# Nanobody mutations against an Smr/MutS family protein

The target was an Smr/MutS family protein from Bacteria candidate phyla, possibly a single domain of it.

Target sequence: MSRLKLDLHPIFNQGKSISQELGHVINEAIEKKIKLVEIIPGKGSGQLRRKVIKFLDQPHIKSKYHRIEIDEKNHGRIFVHFKF

Starting nanobody: QVQLVESGGGLVQAGGSLRLSCAASGSISSMASVGWYRQAPGKQRELVAAIFLPLPPTYADSVKGRFTLSRDNAKNTVYLQMNSLKPEDTAVYYCNVFDDDEYWGQGTQVTVSS

In silico complex, binder last:
């Protein structure tokens, strides 16, 4: 099974929209029926991680995936699991 | 900073229609998550309708087929067309925009009489 990976650190440094990139990766997972998206918020104060969690908690986004999982030991990586 | 102002609420008889408008006073991305929530007295705020392109819109089961969400990017405005209104649709309706940060309007009251 393939997975999608989104590293937010370069995106944030370039001033790009975090929400836009999150939407694109979720849409790609749905279109290609990829069961796992790994989101890497990067190191720091946890600001990007909180933004990702807030985005994923929106009811209309939450309805698109099965569950999330946070790996605190790996820089707070966030795994989004899909069922098709 | 984005300010959201809802309008179009009011009192309507069951079976009637209302159109809610939400005007944004700042730039919002065409890719922003936009939608409507409602809160009835004594209940939790609930999603009514939302869209986040390119994903398809989401409607609450209780409003599917009766409510239609749309947006006019040129006017920076989001709409909720509410048809076949029922007393259980009575609530304060809130506009919501999520564009990296979350913004809420102050709400507009919708009251549906039997």
């Amino acid at each position: 099974m393939s997975r999608l990976k989104l590293d937010l650190h370069p995106i944030f440094n370039q001033g790009k929209s975090i929400s836009q990139e999150l939407g694109h990766v979720i849409n790609e997972a749905i279109e290609k029926k990829i069961k796992l998206v790994e989101i890497i918020p990067g190191k720091g104060s946890g600001q990007l991680r909180r933004k990702v969690i807030k985005f994923l908690d929106q009811p209309h986004i939450k309805s698109k995936y099965h569950r999330i999982e946070i790996d605190e030991k790996n820089h707070g990586r966030i795994f989004v699991h899909f069922k098709f | 900073q984005v300010q959201l102002v809802e309008s179009g609420g009011g009192l309507v008889q069951a079976g009637g229609s209302l159109r809610l408008s939400c005007a944004a006073s700042g730039s919002i991305s065409s890719m922003a998550s936009v939608g409507w929530y409602r809160q009835a007295p004594g209940k939790q705020r609930e999603l009514v309708a939302a869209i986040f392109l390119p994903l398809p819109p989401t409607y609450a089961d209780s409003v599917k087929g009766r409510f239609t969400l749309s947006r006019d990017n040129a006017k920076n405005t989001v709409y909720l067309q509410m048809n076949s209104l029922k007393p259980e649709d009575t609530a304060v309706y809130y506009c919501n925009v999520f564009d990296d940060d979350e913004y809420w309007g102050q709400g507009t009251q919708v009251t549906v009489s039997s």

The site was a largely helical surface, spanning target Ser17 to Ile30 and Lys51 to Lys64. Numbering is sequential along each chain, without an antibody scheme. All structures and binding effects here are model predictions, and experiments might disagree. Each variant was compared with the parent, the best design up to that point.

## F98D

F98D was predicted to bind far more weakly. In CDR3, Phe98 had rested against target Lys54, Phe55 and Gln58, whereas the aspartate variant had no reliable pose. A short, charged side chain probably could not cover this partly hydrophobic patch.

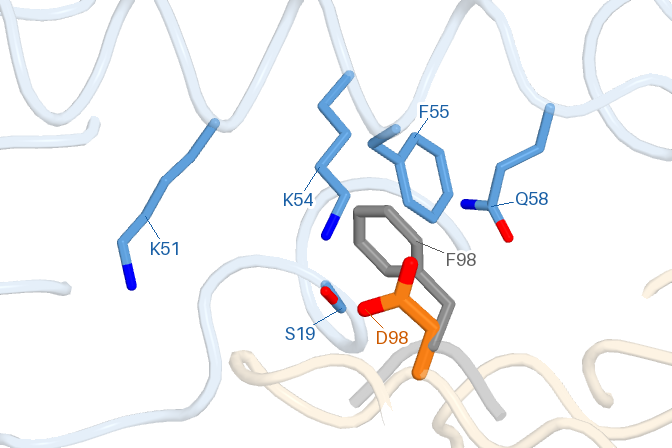
F98D near target Lys54, Phe55 and Gln58, with the old side chain gray, the new one orange and target residues blue. Throughout, dashed lines are the polar contacts of just the one model drawn; the text follows the consensus of the predictions, so the two can differ.

## A50S + F98L

Predicted binding was much weaker with A50S + F98L, and the model could not settle on a complex. Binder Ala50, in CDR2, had touched target His60. The pair added a hydroxyl there and removed the CDR3 ring, so the loss could not be assigned to either alone.

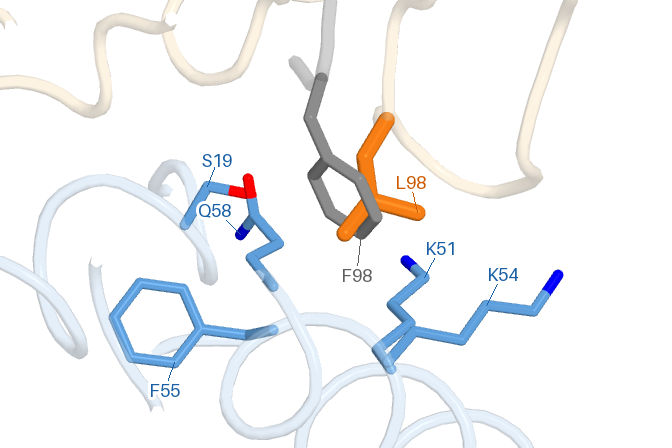
F98L beside target Lys54, Phe55 and Gln58.

## F52L + F98L

F52L + F98L was predicted to improve binding and became the parent. In CDR2, Phe52 had reached target Gly23, Phe55 and Ile61; leucine kept only Ile61. Binder Leu98 retained its predecessor's partners, and the backbones of binder Leu53 and Asp100 gained hydrogen bonds to target Asn27 and Lys51. Smaller side chains may have let the loops settle differently. Leucine at 98 was evidently tolerable in this pairing.

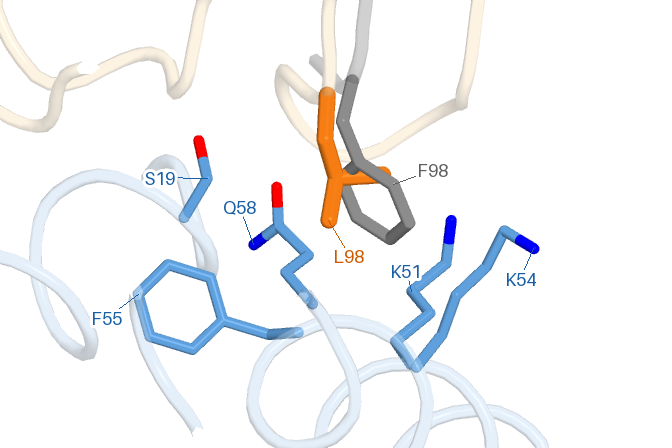
F98L with target Lys51, Lys54, Phe55 and Gln58.

## L55I + L98T + E102D

Predicted affinity fell sharply with L55I + L98T + E102D, leaving no dependable pose. In the parent, CDR2 Leu55 lay against target Asn27 and Ile30, and CDR3 Glu102 formed a salt bridge with target Lys54. Altered branching, a shorter acid or a small polar residue at binder position 98 could each have contributed.

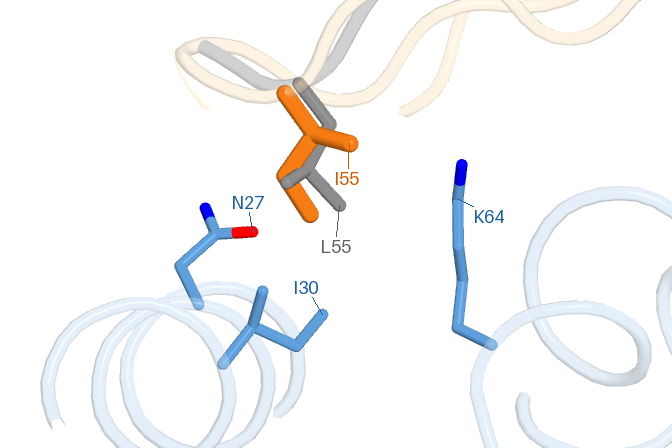
L55I near target Asn27, Ile30 and Lys64.

## T58N

T58N was expected to hurt binding. Like the threonine, this CDR2 asparagine touched target His60, and it added hydrogen bonds to target Ser63 and Lys64. The contacts did not explain the loss, although exposed hydrogen bonds often gain little over those made with water.

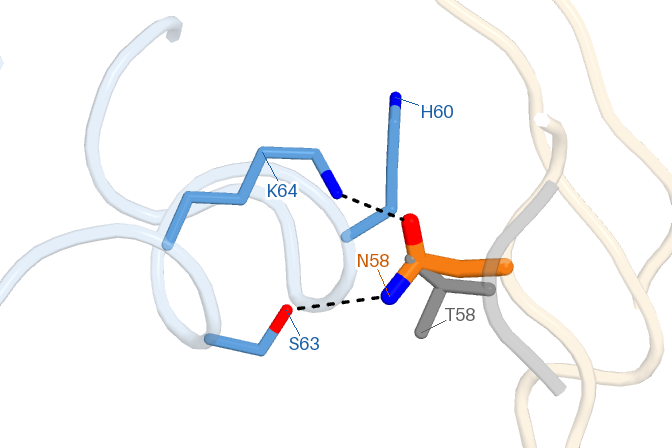
T58N among target His60, Ser63 and Lys64.

## L52M + L53I + T58D

L52M + L53I + T58D was predicted to bind more weakly. Binder Met52 extended beyond target Ile61 to Gly23 and Phe55, while binder Asp58 gained a hydrogen bond to target Ser63 and a salt bridge with Lys64. Binder Ile53, however, lost the backbone bond to target Asn27. That loss, or the cost of desolvating an acid, may have outweighed the additions.

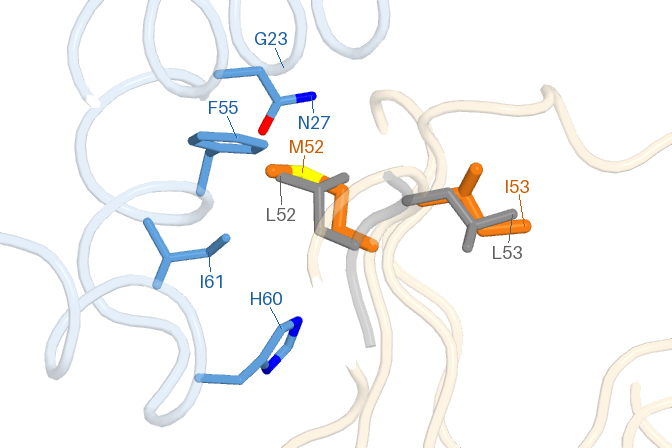
L52M and L53I facing target Gly23, Asn27, Phe55 and Ile61.

## S33A + L53I + P54V

S33A + L53I + P54V was predicted to impair binding severely, with no convincing pose. Alanine removed the CDR1 hydroxyl at Ser33, a residue that had hydrogen-bonded to target Gln58 and His60. The other mutations altered the CDR2 turn against target Asn27, including its rigid proline. Either disruption was a plausible cause.

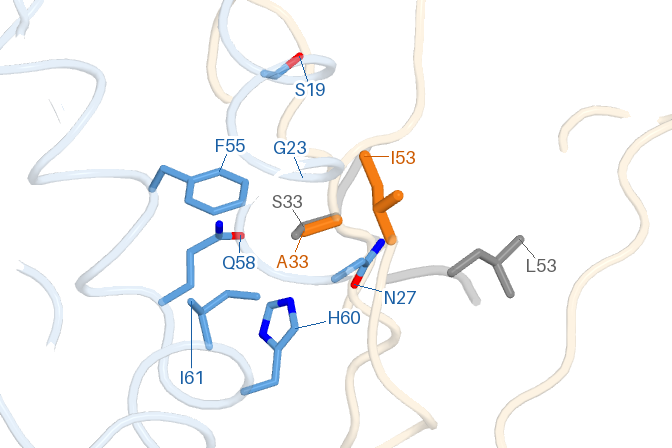
S33A and L53I near target Asn27, Gln58 and His60, with the variant laid onto the parent's pose.

## L55S

Predicted affinity decreased with L55S. Serine exchanged the leucine's packing on target Asn27 and Ile30 for a hydrogen bond to Lys64, and binder Pro54 also came away from target Asn27. Nonpolar bulk seemed more useful here than a polar link.

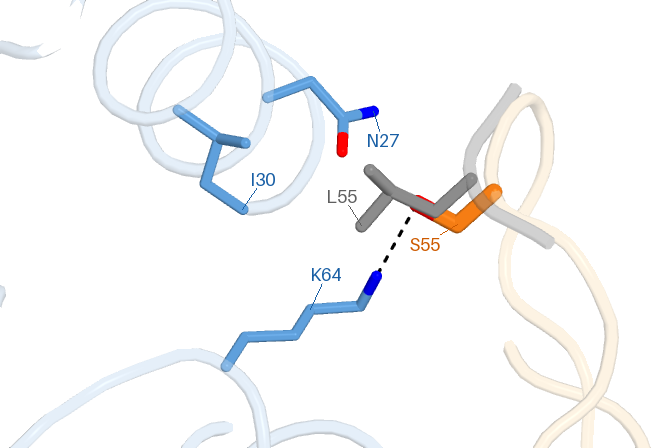
L55S beside target Asn27, Ile30 and Lys64.

## L98W

L98W was predicted to bind more tightly and was carried forward. Tryptophan met the same target residues, Lys54, Phe55 and Gln58, probably covering them more fully with its broad ring. CDR1 contacts also shifted: Ser29 and Ser30 gained backbone bonds to target Gln20 and Ser17, while binder Met31 lost its packing. The backbone bond from binder Leu53 to target Asn27 disappeared.

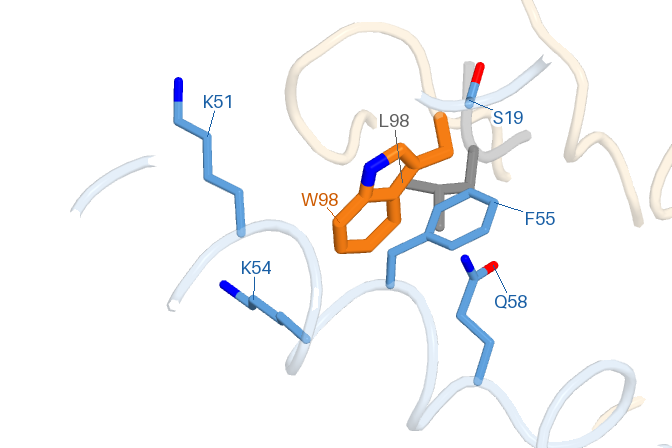
L98W against target Lys54, Phe55 and Gln58.

## A32S + S33L

With A32S + S33L, predicted binding was far weaker and the pose was uncertain. In CDR1, Ala32 had sat against target Ser19 and Gln20, and Ser33 had touched target Phe55 while bonding to Gln58 and His60. Leucine could not supply a hydroxyl's bonds and may have crowded the space, though its effect was not isolated.

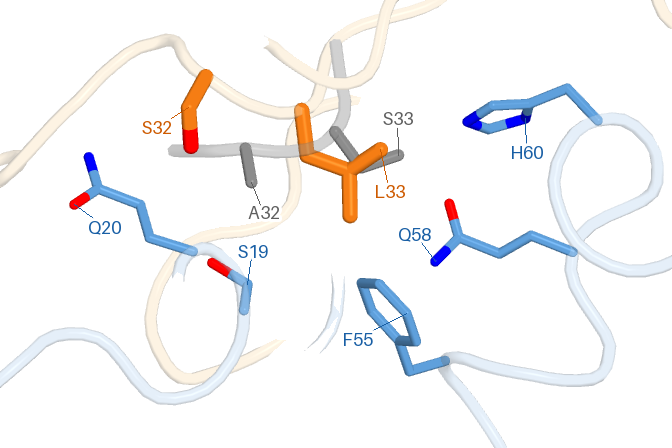
A32S and S33L near target Ser19, Gln20, Gln58 and His60.

## S29K + L53E + D99N

S29K + L53E + D99N left predicted affinity about the same, and the parent was retained. Binder Lys29 traded a backbone bond to target Gln20 for packing on Gly15 and Ser17. Binder positions 53 and 99 only grazed the target before and after, which may explain why their charge changes were tolerated.

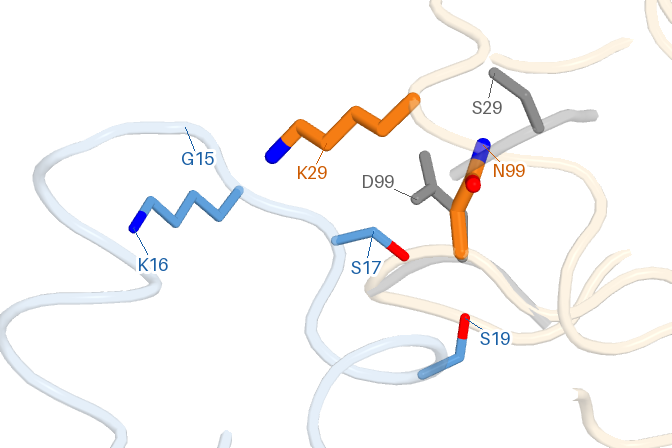
S29K and D99N near target Gly15, Ser17 and Ser19, with the old binder laid onto the new pose.

## A32V + I51M + L53F

Predicted affinity increased with A32V + I51M + L53F, which became the parent. Binder Val32 kept target Ser19 and Gln20 and also reached Phe55. Binder Phe53 restored the backbone bond to target Asn27, while binder Met51, like isoleucine, scarcely met His60. In CDR3, Trp98 gained a hydrogen bond to target Gln58 and Asp99 a backbone bond to Ser17, although two CDR1 backbone bonds were lost. Fuller packing plausibly helped, but the mutations shared the credit.

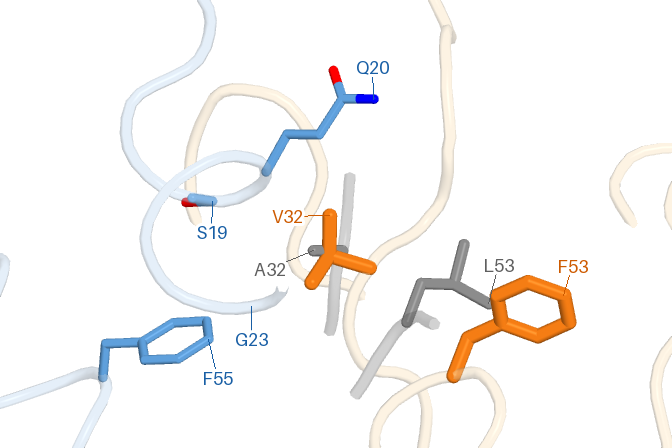
A32V and L53F with target Ser19, Gln20, Gly23 and Phe55.

## W98F

W98F was expected to hurt binding. Phenylalanine kept target Lys54, Phe55 and Gln58 but lost the packing on Lys51 and the hydrogen bond to Gln58. Tryptophan's advantage over both leucine and phenylalanine suggested that ring size mattered, perhaps aided by the indole NH.

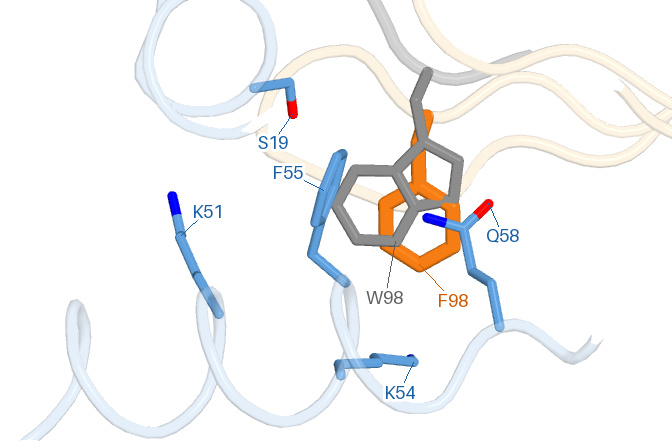
W98F beside target Lys51, Lys54, Phe55 and Gln58.

## S33W + P54A + D101N

Predicted affinity dropped steeply for S33W + P54A + D101N, and no trustworthy complex emerged. A bulky ring replaced the CDR1 serine bonded to target Gln58 and His60, and neutralizing CDR3 Asp101 removed the charge paired with target Lys51. Binder Pro54 had only brushed target Asn27 but may have shaped its loop.

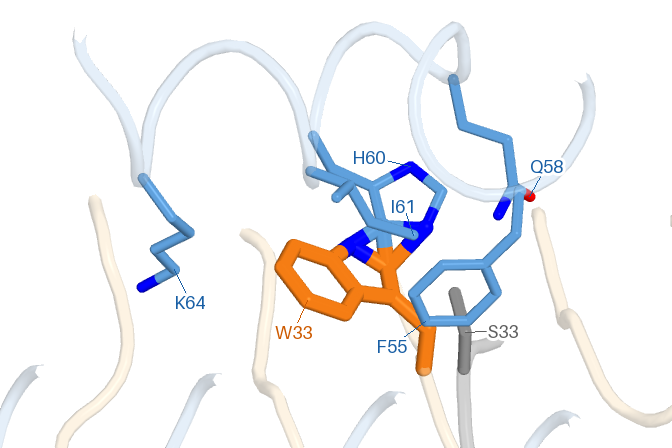
S33W near target Phe55, Gln58, His60 and Ile61.

## M51S

M51S made essentially no difference to predicted binding and was not kept. Neither CDR2 side chain did more than graze target His60, suggesting that methionine added little directly. The salt bridge from binder Asp101 to target Lys51 vanished without an evident net cost.

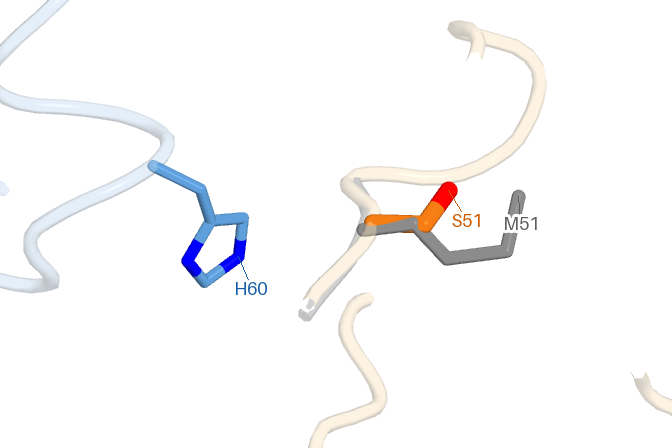
M51S next to target His60.

## A50G + L52F + P54F

A50G + L52F + P54F was predicted to bind much more weakly. Binder Phe52 added target Gly23 and Phe55 to Ile26 and Ile61, and binder Phe54 packed on target Asn27. However, binder Gly50 nearly lost target His60, and the backbone bond from binder Phe53 to Asn27 broke. Gaining a glycine and losing a proline may have loosened CDR2, while the rings may have crowded it.

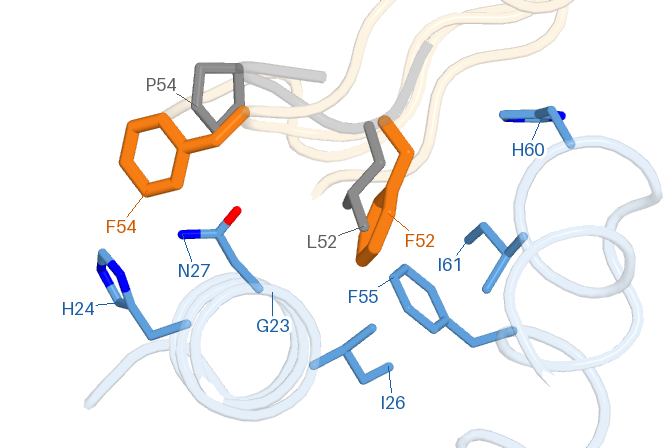
L52F and P54F facing target Gly23, Ile26, Asn27, Phe55 and Ile61.

## T58N

On this parent, T58N left predicted binding roughly unchanged and was not adopted. Asparagine preserved the contact with target His60 and added a hydrogen bond to Lys64. In neither background did extra polar contacts here bring a predicted gain.

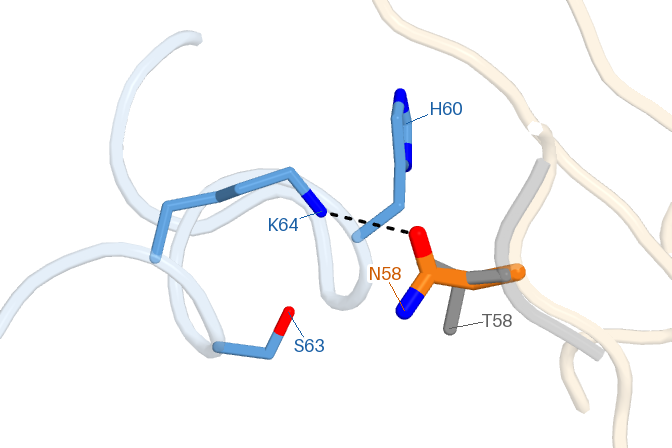
T58N with target His60, Ser63 and Lys64.

## M51Y + E102T

M51Y + E102T was predicted to impair binding greatly. Binder Tyr51 gained a backbone bond to target His60, but binder Thr102 lost the salt bridge with target Lys54 and made no stable contact. Binder Trp98 also lost its Lys54 packing and Gln58 hydrogen bond. The acid may have held the lysine against the ring, though disruption by tyrosine could not be excluded.

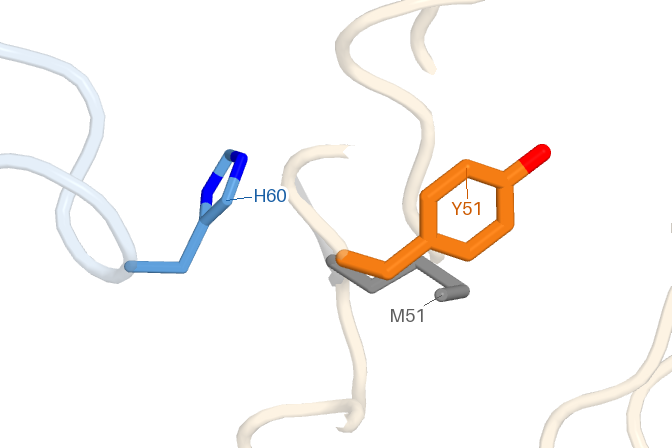
M51Y next to target His60.

## A50V + L52I

Predicted binding was far weaker with A50V + L52I. Binder Val50 still touched target His60, while binder Ile52 kept Ile61, lost Ile26 and gained target Gly23, Asn27 and His60. CDR3 lost Asp99's backbone bonds to target Ser17 and Ser19 and Asp101's salt bridge with target Lys51. The two β-branched residues may have shifted how the nanobody sat.

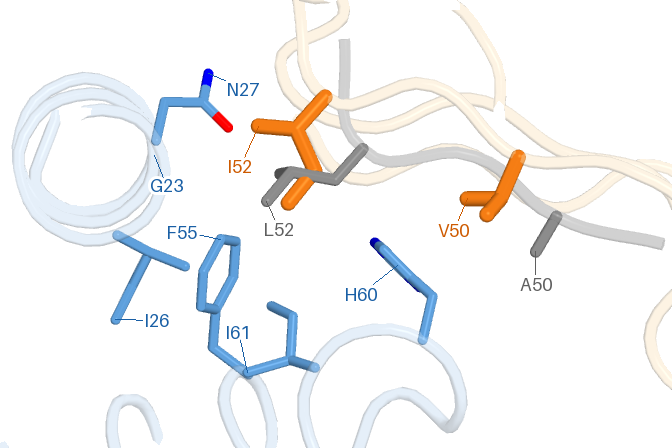
A50V and L52I near target Ile26, Asn27, His60 and Ile61.

## What the predictions favored

The best design carried A32V + I51M + F52L + L53F + F98W. It was predicted to bind far more tightly than the start, with a confidently modelled interface.

Final nanobody: QVQLVESGGGLVQAGGSLRLSCAASGSISSMVSVGWYRQAPGKQRELVAAMLFPLPPTYADSVKGRFTLSRDNAKNTVYLQMNSLKPEDTAVYYCNVWDDDEYWGQGTQVTVSS

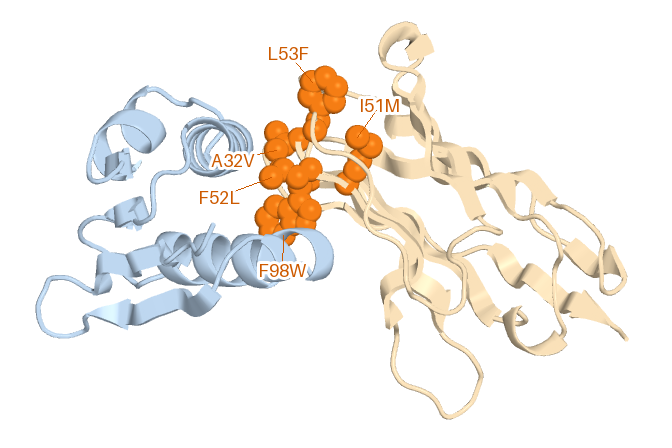
The final complex, with the target pale blue, the binder pale orange and side chains differing from the start as orange spheres.

The clearest preference was for tryptophan at binder position 98, covering target Lys51, Lys54, Phe55 and Gln58. Binder Leu55 was also preferred to serine in a direct comparison.

Combined mutations gave less certain support to binder Val32 against target Phe55, Ser33 bonding to target Gln58 and His60, Ala50 against His60, and Leu52 on target Ile26 and Ile61. They also favored keeping the CDR2 turn, with Phe53 and Pro54, beside target Asn27, and binder Glu102 paired with target Lys54. Framework Tyr37 and Leu47 touched target Pro59 but were never varied.

The predictions argued against small polar residues at binder position 98, replacing Ser33 or Ala50, and trading nonpolar packing for bonds to target Lys64. Overall, they favored well-fitted hydrophobic side chains bordered by a few polar anchors, and additional contacts alone did not ensure stronger predicted binding.